Scientist: The target is a PDZ domain-containing protein from Hexacorallia, possibly just one domain of it.

Target sequence: MASSEVFQVVLSGGAPWGFRLQGGKDFRAPLKIAKVEQGSKAERAGIRPNLYVRSINNDPCETMSHGDALNNIKRTGTNLNLLLCK

Starting nanobody, numbered sequentially along the chain: QVQLVESGGGSVQAGGSLRLSCAASGVTSPINRQGWFRQAPGKQREFVAAINVLTGPPYYADSVKGRFTITRDNAKNTMYLQMDSLKPEDTAVYYCNAIVSRNAGYYYEYWGQGTQVTVSS

Predicted complex (target, then binder):
Amino acid sequence: MASSEVFQVVLSGGAPWGFRLQGGKDFRAPLKIAKVEQGSKAERAGIRPNLYVRSINNDPCETMSHGDALNNIKRTGTNLNLLLCK
Amino acid sequence: QVQLVESGGGSVQAGGSLRLSCAASGVTSPINRQGWFRQAPGKQREFVAAINVLTGPPYYADSVKGRFTITRDNAKNTMYLQMDSLKPEDTAVYYCNAIVSRNAGYYYEYWGQGTQVTVSS
Repeated sequence: MASSEVFQVVLSGGAPWGFRLQGGKDFRAPLKIAKVEQGSKAERAGIRPNLYVRSINNDPCETMSHGDALNNIKRTGTNLNLLLCK
Repeated sequence: QVQLVESGGGSVQAGGSLRLSCAASGVTSPINRQGWFRQAPGKQREFVAAINVLTGPPYYADSVKGRFTITRDNAKNTMYLQMDSLKPEDTAVYYCNAIVSRNAGYYYEYWGQGTQVTVSS
């Protein structure tokens, strides 16, 4: 069975993180990074547009509406743990 | 290399039960997450259930909550999906999935070949 790469990014220091999401269960589309602000924590950590988000703080994104994902991110405090793939 | 093999699929009347198994072999690094996805004819593959191996608890799609239970036997590297109160809408090919550590912060994702579940009314 072919494998694919999945990678972890941990952002520190609290919001703002510097990325915007699109998609989610309610849009019938996978959750992914839509935009990354120049100079942001997200950009410096190597986050780029069009990466798929597989988990937020260890919660699988497949069960999340767009709003669920935003709420998960809001609750994170000073560290945000993302599992991403291309 | 990692191989995932599903078993336990079959045909059952609505209201019945089935138990799927997913045996993982060739695993030399820790498994981070295992789960089940399904694909019905003419539909996109959808998430069913997952378990984070170290942190639990399990996660379920809304359509299966209360009816399906995912469990894992750590000693056997085998994951199970107990499917109760089956409905015709549960008819699909069920795929097991695993995310396995490669090195710090990097993982490989593997898929099984699938097992057919058919629920007749």

Colleague: Every structure and effect described here comes from a prediction model, and real binding may differ.

Scientist: What does Tyr106→Phe + Tyr107→Asn do to the starting nanobody?

Colleague: Predicted affinity decreases sharply. In the binder's CDR3, Tyr106 rests against target Phe7, while Tyr107 forms a backbone hydrogen bond with target Val6 and covers Val6 and Leu83. The variant cannot be placed reliably, so its contacts are unknown. Phenylalanine keeps a ring and asparagine does not, which makes position 107 the likelier cause, but this pair cannot separate them.

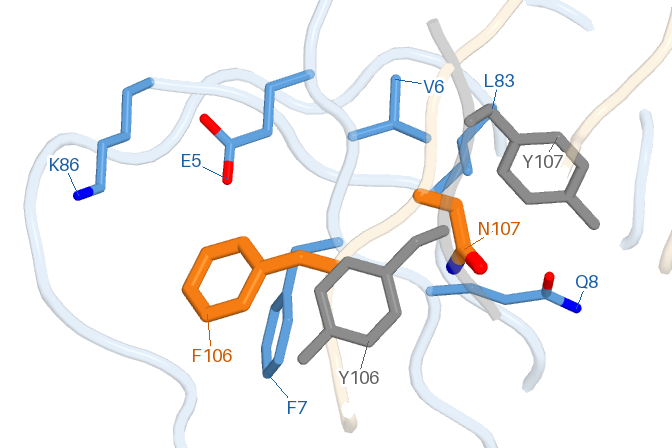
Tyr106→Phe + Tyr107→Asn near target Val6, Phe7 and Leu83, with old side chains in gray, new ones in orange and target residues in blue. In every panel, a dashed line is a polar contact in that particular model; a bond that most other predictions lack is treated as absent in the text.

Scientist: And Tyr107→Trp, by itself?

Colleague: That is a poorer predicted binder, again without a dependable placement. Tryptophan is aromatic but bulkier than tyrosine, so perhaps it fits less well over target Val6 and Leu83 while the backbone stays paired.

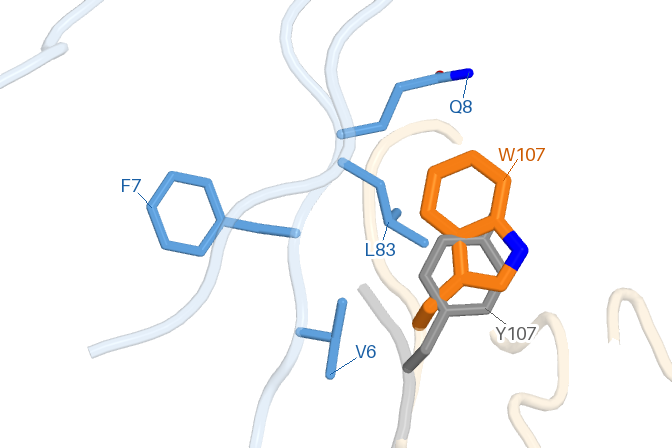
Tyr107→Trp beside target Val6, Phe7, Gln8 and Leu83.

Scientist: How does Glu109→Leu fare?

Colleague: Computed binding goes down a long way. Binder Glu109, also in CDR3, pairs its backbone with target Ser4 and forms a salt bridge with target Arg54. The model settles on no clear arrangement for the variant, but leucine has no charge to offer that arginine, a plausible reason for the loss.

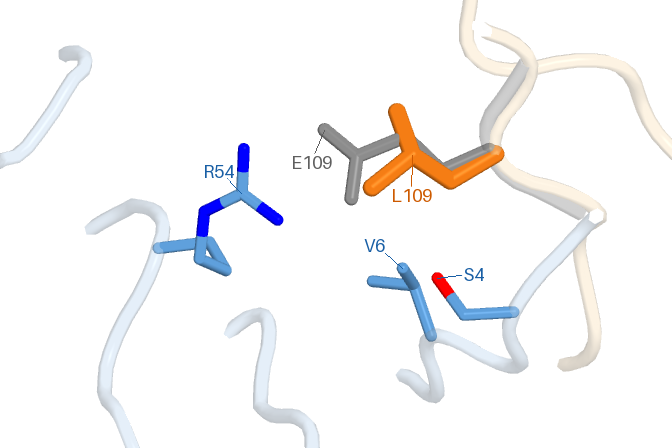
Glu109→Leu, laid onto the earlier design's pose, with target Ser4, Val6 and Arg54.

Scientist: What about Glu109→Gly?

Colleague: It is a much poorer predicted binder, and its position on the target is uncertain too. Glycine removes the side chain and makes the backbone more flexible. Since a bulky replacement and a tiny one both do badly, the shared cause is probably the missing carboxylate opposite target Arg54.

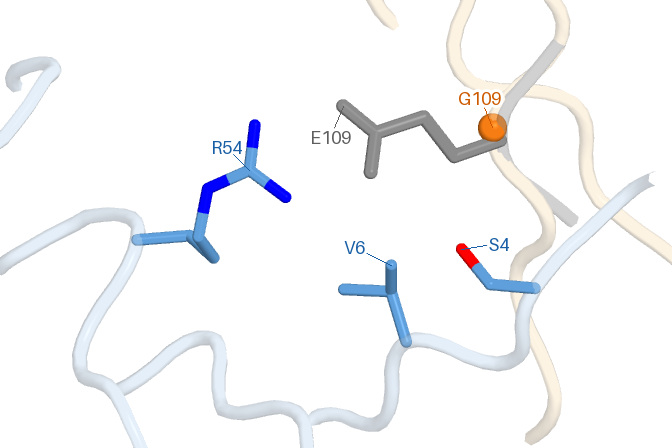
Glu109→Gly, laid onto the earlier design's pose, with target Ser4, Val6 and Arg54.

Scientist: What comes of Tyr59→Ile + Tyr107→Trp?

Colleague: Predicted affinity decreases. Binder Tyr59, in CDR2, hydrogen-bonds to target Asp59 and lies against that residue and Pro60. Isoleucine's side chain cannot make such a bond, though no trustworthy complex emerges to show what it does instead. Trp107 is already unfavorable alone, so the isoleucine's share is unclear.

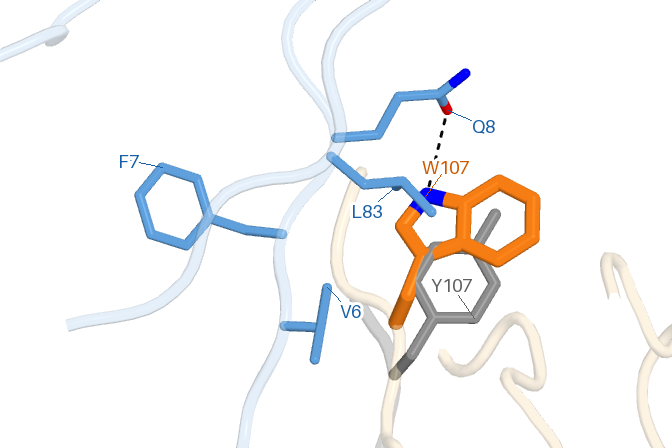
The Tyr107→Trp edit of this pair, with target Val6, Gln8 and Leu83.

Scientist: And Tyr59→Lys + Ile99→Glu?

Colleague: Computed binding goes down steeply, and the binding geometry is unresolved. Lysine might suit target Asp59 by charge, but it gives up the ring lying on Pro60. Binder Ile99 in CDR3 only grazes target Leu83, and glutamate would bring a charge near that hydrophobic side chain. Either edit could be responsible, so the starting design is still the incumbent.

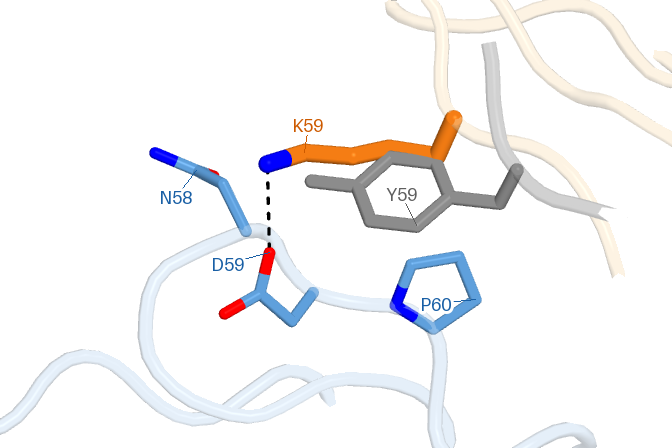
The Tyr59→Lys edit, with target Asn58, Asp59 and Pro60.

Scientist: What happens with Tyr108→Arg?

Colleague: Predicted affinity increases, and this becomes the incumbent. The CDR3 tyrosine leans on target Ser3 and Glu5. Arginine keeps the contact with Ser3 and adds a hydrogen bond to it. A long, positive hydrogen-bond donor seems better suited than a ring to this polar stretch, with acidic Glu5 nearby.

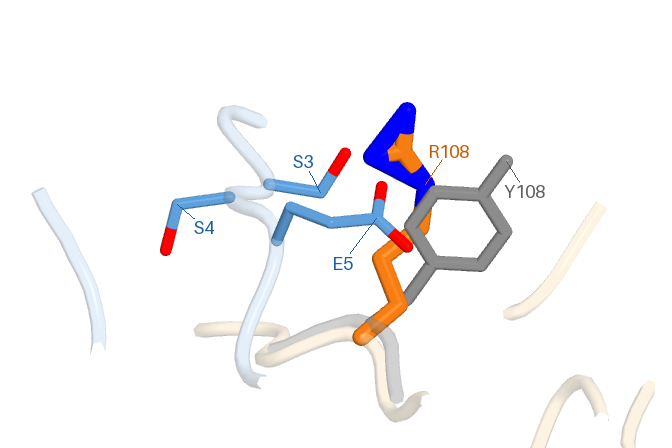
Tyr108→Arg alongside target Ser3, Ser4 and Glu5.

Scientist: With Arg108 in place, what does Asn52→Ser + Pro57→Lys do?

Colleague: It gives a better predicted binder, and both CDR2 edits carry forward. Binder Asn52 has a hydrogen bond to the backbone of target Asn58, whereas serine makes no lasting contact. Binder Pro57 has no consistent partner, and lysine just brushes target Asp59. These contacts hardly explain the gain. Attraction to the aspartate or a change in loop flexibility could contribute, but neither edit can take the credit alone.

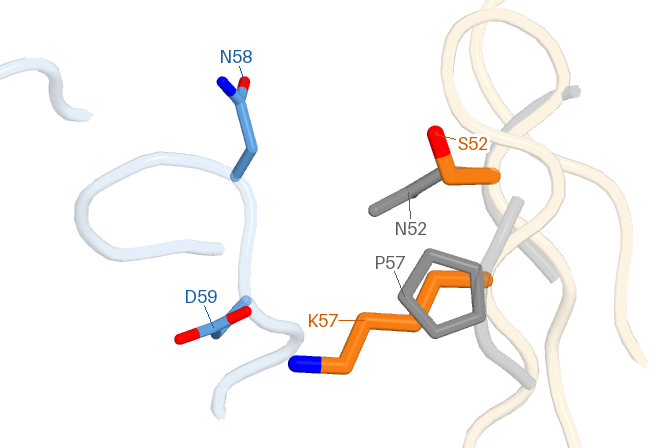
Asn52→Ser + Pro57→Lys near target Asn58 and Asp59.

Scientist: How does Tyr59→His compare with the new incumbent?

Colleague: Computed binding is essentially unchanged, so the tyrosine stays. Histidine still sits against target Asp59 and Pro60 but lacks the hydrogen bond to Asp59. That suggests a flat ring on this loop matters more than the bond.

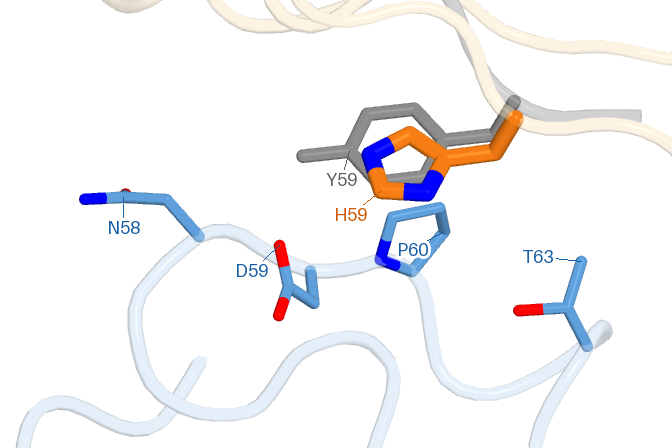
Tyr59→His facing target Asn58, Asp59, Pro60 and Thr63.

Scientist: What about Arg33→Lys?

Colleague: Predicted affinity decreases. In the incumbent, CDR1's Arg33 lies against target Pro60 and forms a salt bridge with target Glu62, despite being close to the positive target Arg54. Lysine loses the bridge and only skims target Ser55 and Pro60. Charge alone seems insufficient here, and arginine's reach and broad guanidinium group probably count.

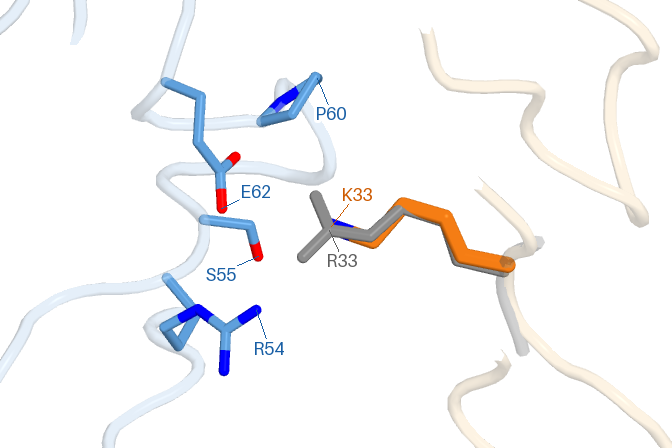
Arg33→Lys among target Arg54, Ser55, Pro60 and Glu62.

Scientist: And Gly105→Asn?

Colleague: Predicted affinity holds about level, and the edit is not kept. This CDR3 position meets target Gln8 through a backbone-to-backbone hydrogen bond, which asparagine preserves. Its side chain finds no new partner, so it appears to be merely tolerated.

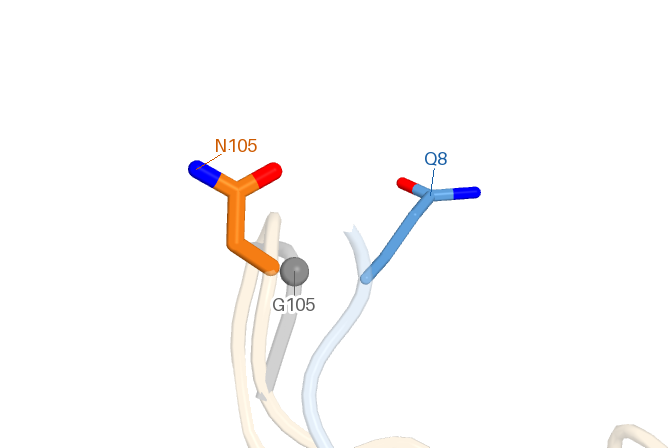
Gly105→Asn next to target Gln8.

Scientist: What is the result of Tyr59→Leu + Gly105→His?

Colleague: A far poorer predicted binder. Leucine keeps contact with target Pro60 but loses both the packing and the hydrogen bond with target Asp59. His105 retains the backbone bond to target Gln8, while the binder's framework Phe37 comes away from target Glu62.

Some contacts are gained: binder Arg33 bonds to the backbone of target Arg54, binder Lys57 forms a salt bridge with target Asp59, and binder Tyr107 reaches target Gln8. They apparently do not compensate. The missing ring at 59 may be to blame, but so may the bulk at 105.

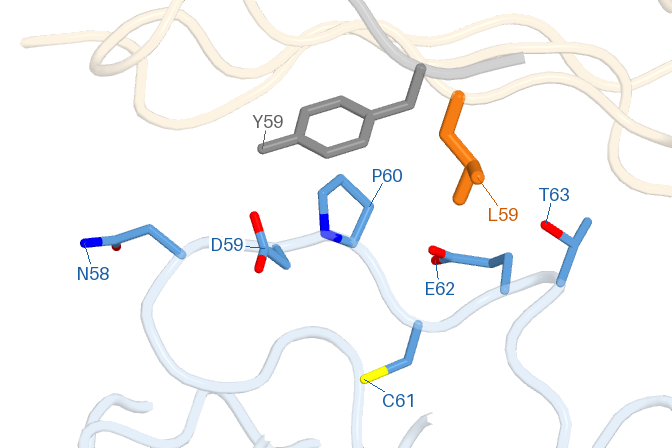
The Tyr59→Leu edit, with target Asp59, Pro60, Glu62 and Thr63.

Scientist: How does Tyr110→Asp do?

Colleague: There is no real change in computed binding, and the incumbent stands. At the end of CDR3, the tyrosine's packing against target Ser3 gives way to a hydrogen bond with the same serine. The binder's Arg45, Tyr95 and Trp111 also pick up contact with target Met1. Chain ends are often mobile, which may be why this rearrangement counts for so little.

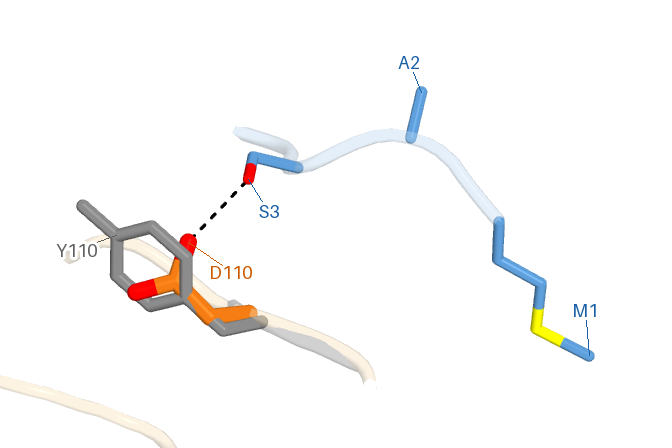
Tyr110→Asp by target Met1, Ala2 and Ser3.

Scientist: And Ile99→Tyr + Gly105→Ser?

Colleague: Computed binding goes down. Binder Ile99 makes only glancing contact with target Arg54 in the incumbent, whereas tyrosine hydrogen-bonds to it and rests on target Leu83. Ser105 keeps the backbone bond to target Gln8, and binder Arg33 no longer sits near the like charge of Arg54. All of that looks harmless or helpful, so the contacts do not account for the loss, and it cannot be assigned to either edit.

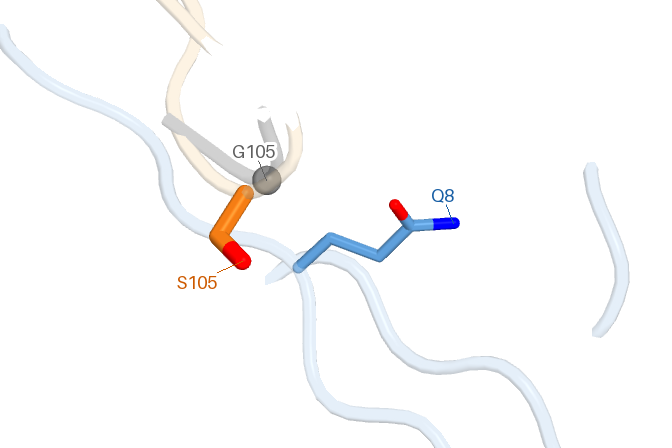
The Gly105→Ser edit beside target Gln8.

Scientist: What does Tyr107→Asn do on its own?

Colleague: Predicted affinity decreases greatly. Asparagine keeps the backbone bond and some packing with target Val6 but no longer reaches Leu83. A short, polar side chain presumably covers this hydrophobic patch poorly. This edit could therefore be enough to explain the first round, although Phe106 remains untested alone.

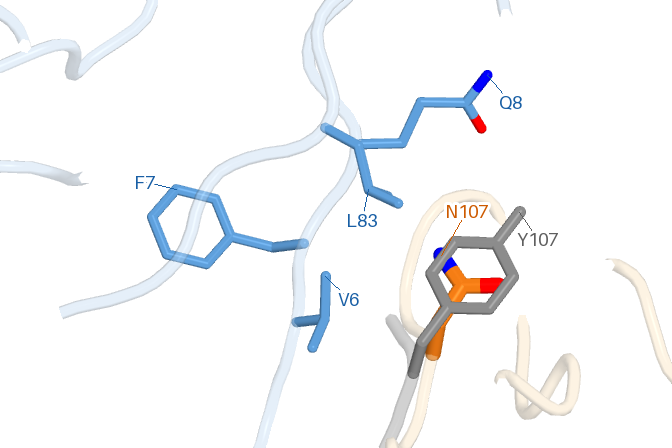
Tyr107→Asn with target Val6, Phe7, Gln8 and Leu83.

Scientist: What about Ser52→Val?

Colleague: Computed binding goes up, making this the incumbent. Where serine has no stable partner, valine nestles against target Pro60. A small hydrophobic side chain is a natural match for a proline ring, and that likely helps. Elsewhere, binder Arg33 gains a hydrogen bond to the backbone of target Arg54 and binder Trp111 meets target Met1, while binder Phe37 loses touch with target Glu62.

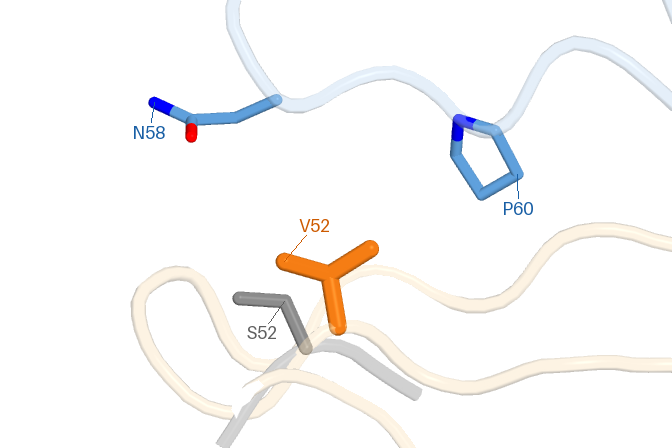
Ser52→Val near target Asn58 and Pro60.

Scientist: And Tyr107→Arg?

Colleague: The variant is a much poorer predicted binder. Arginine keeps the backbone bond to target Val6, still lies over Val6 and Leu83, and adds a hydrogen bond to target Gln8. Binder Phe37 regains target Glu62, and binder Ile99 settles against target Leu83. Binder Trp111 trades its contact with target Met1 for a backbone bond to Ala2, and binder Glu109 loses some of its hydrogen bonding to target Ser4.

The contacts alone do not explain so large a drop. My inference is that a flexible, charged side chain is a poor cover for this hydrophobic patch. Together with the asparagine and tryptophan results, that points to a preference for a ring of tyrosine's size.

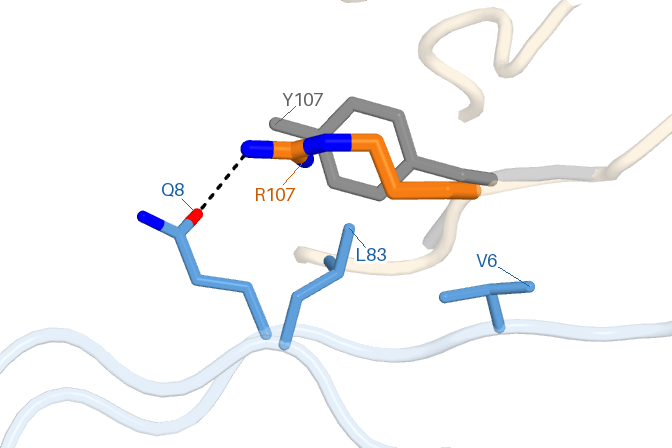
Tyr107→Arg with target Val6, Gln8 and Leu83.

Scientist: Which design comes out best overall?

Colleague: The one carrying Asn52→Val + Pro57→Lys + Tyr108→Arg. It is a far better predicted binder than the start, and its interface is modelled with confidence.

Final sequence: QVQLVESGGGSVQAGGSLRLSCAASGVTSPINRQGWFRQAPGKQREFVAAIVVLTGKPYYADSVKGRFTITRDNAKNTMYLQMDSLKPEDTAVYYCNAIVSRNAGYYREYWGQGTQVTVSS

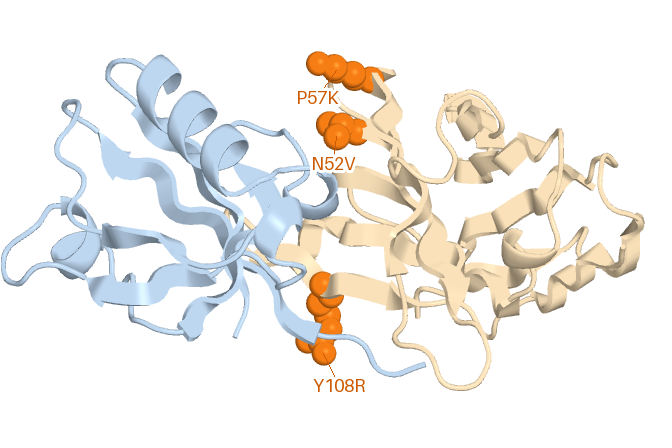
The whole final complex, with the target in pale blue, the binder in pale orange and the side chains that differ from the start as orange spheres.

Scientist: So what does this target want from a binder?

Colleague: The predictions favor a CDR3 that runs along the target's N-terminal strand, with binder positions 105, 107 and 109 making backbone hydrogen bonds to target Gln8, Val6 and Ser4. The most sensitive side chains appear to be the binder's tyrosine at 107, covering target Val6 and Leu83, and its glutamate at 109, facing target Arg54. Arginine is favored at binder position 108, where in the final model it bonds to target Ser3 and forms a salt bridge with Glu5.

A second patch centers on target Pro60. There the predictions favor a small hydrophobic residue at binder position 52, a ring such as tyrosine or histidine at 59, and arginine at 33, which also reaches target Glu62. Binder Lys57 is retained, though its own contribution is unknown.

Other modelled contacts are never tested by a single edit: binder Arg102 with target Glu5, binder Tyr106 with target Phe7, and the framework's Phe47 with target Glu62 and Thr63 and its Asp62 with target Lys25. There is some latitude at binder positions 105 and 110, which accept asparagine and aspartate respectively.

The predictions argue against removing the acid at 109, shortening Arg33 to lysine, or putting a small polar, charged or oversized side chain at 107. They also caution against judging an edit by its new hydrogen bonds, since several variants gain them while their computed binding goes down.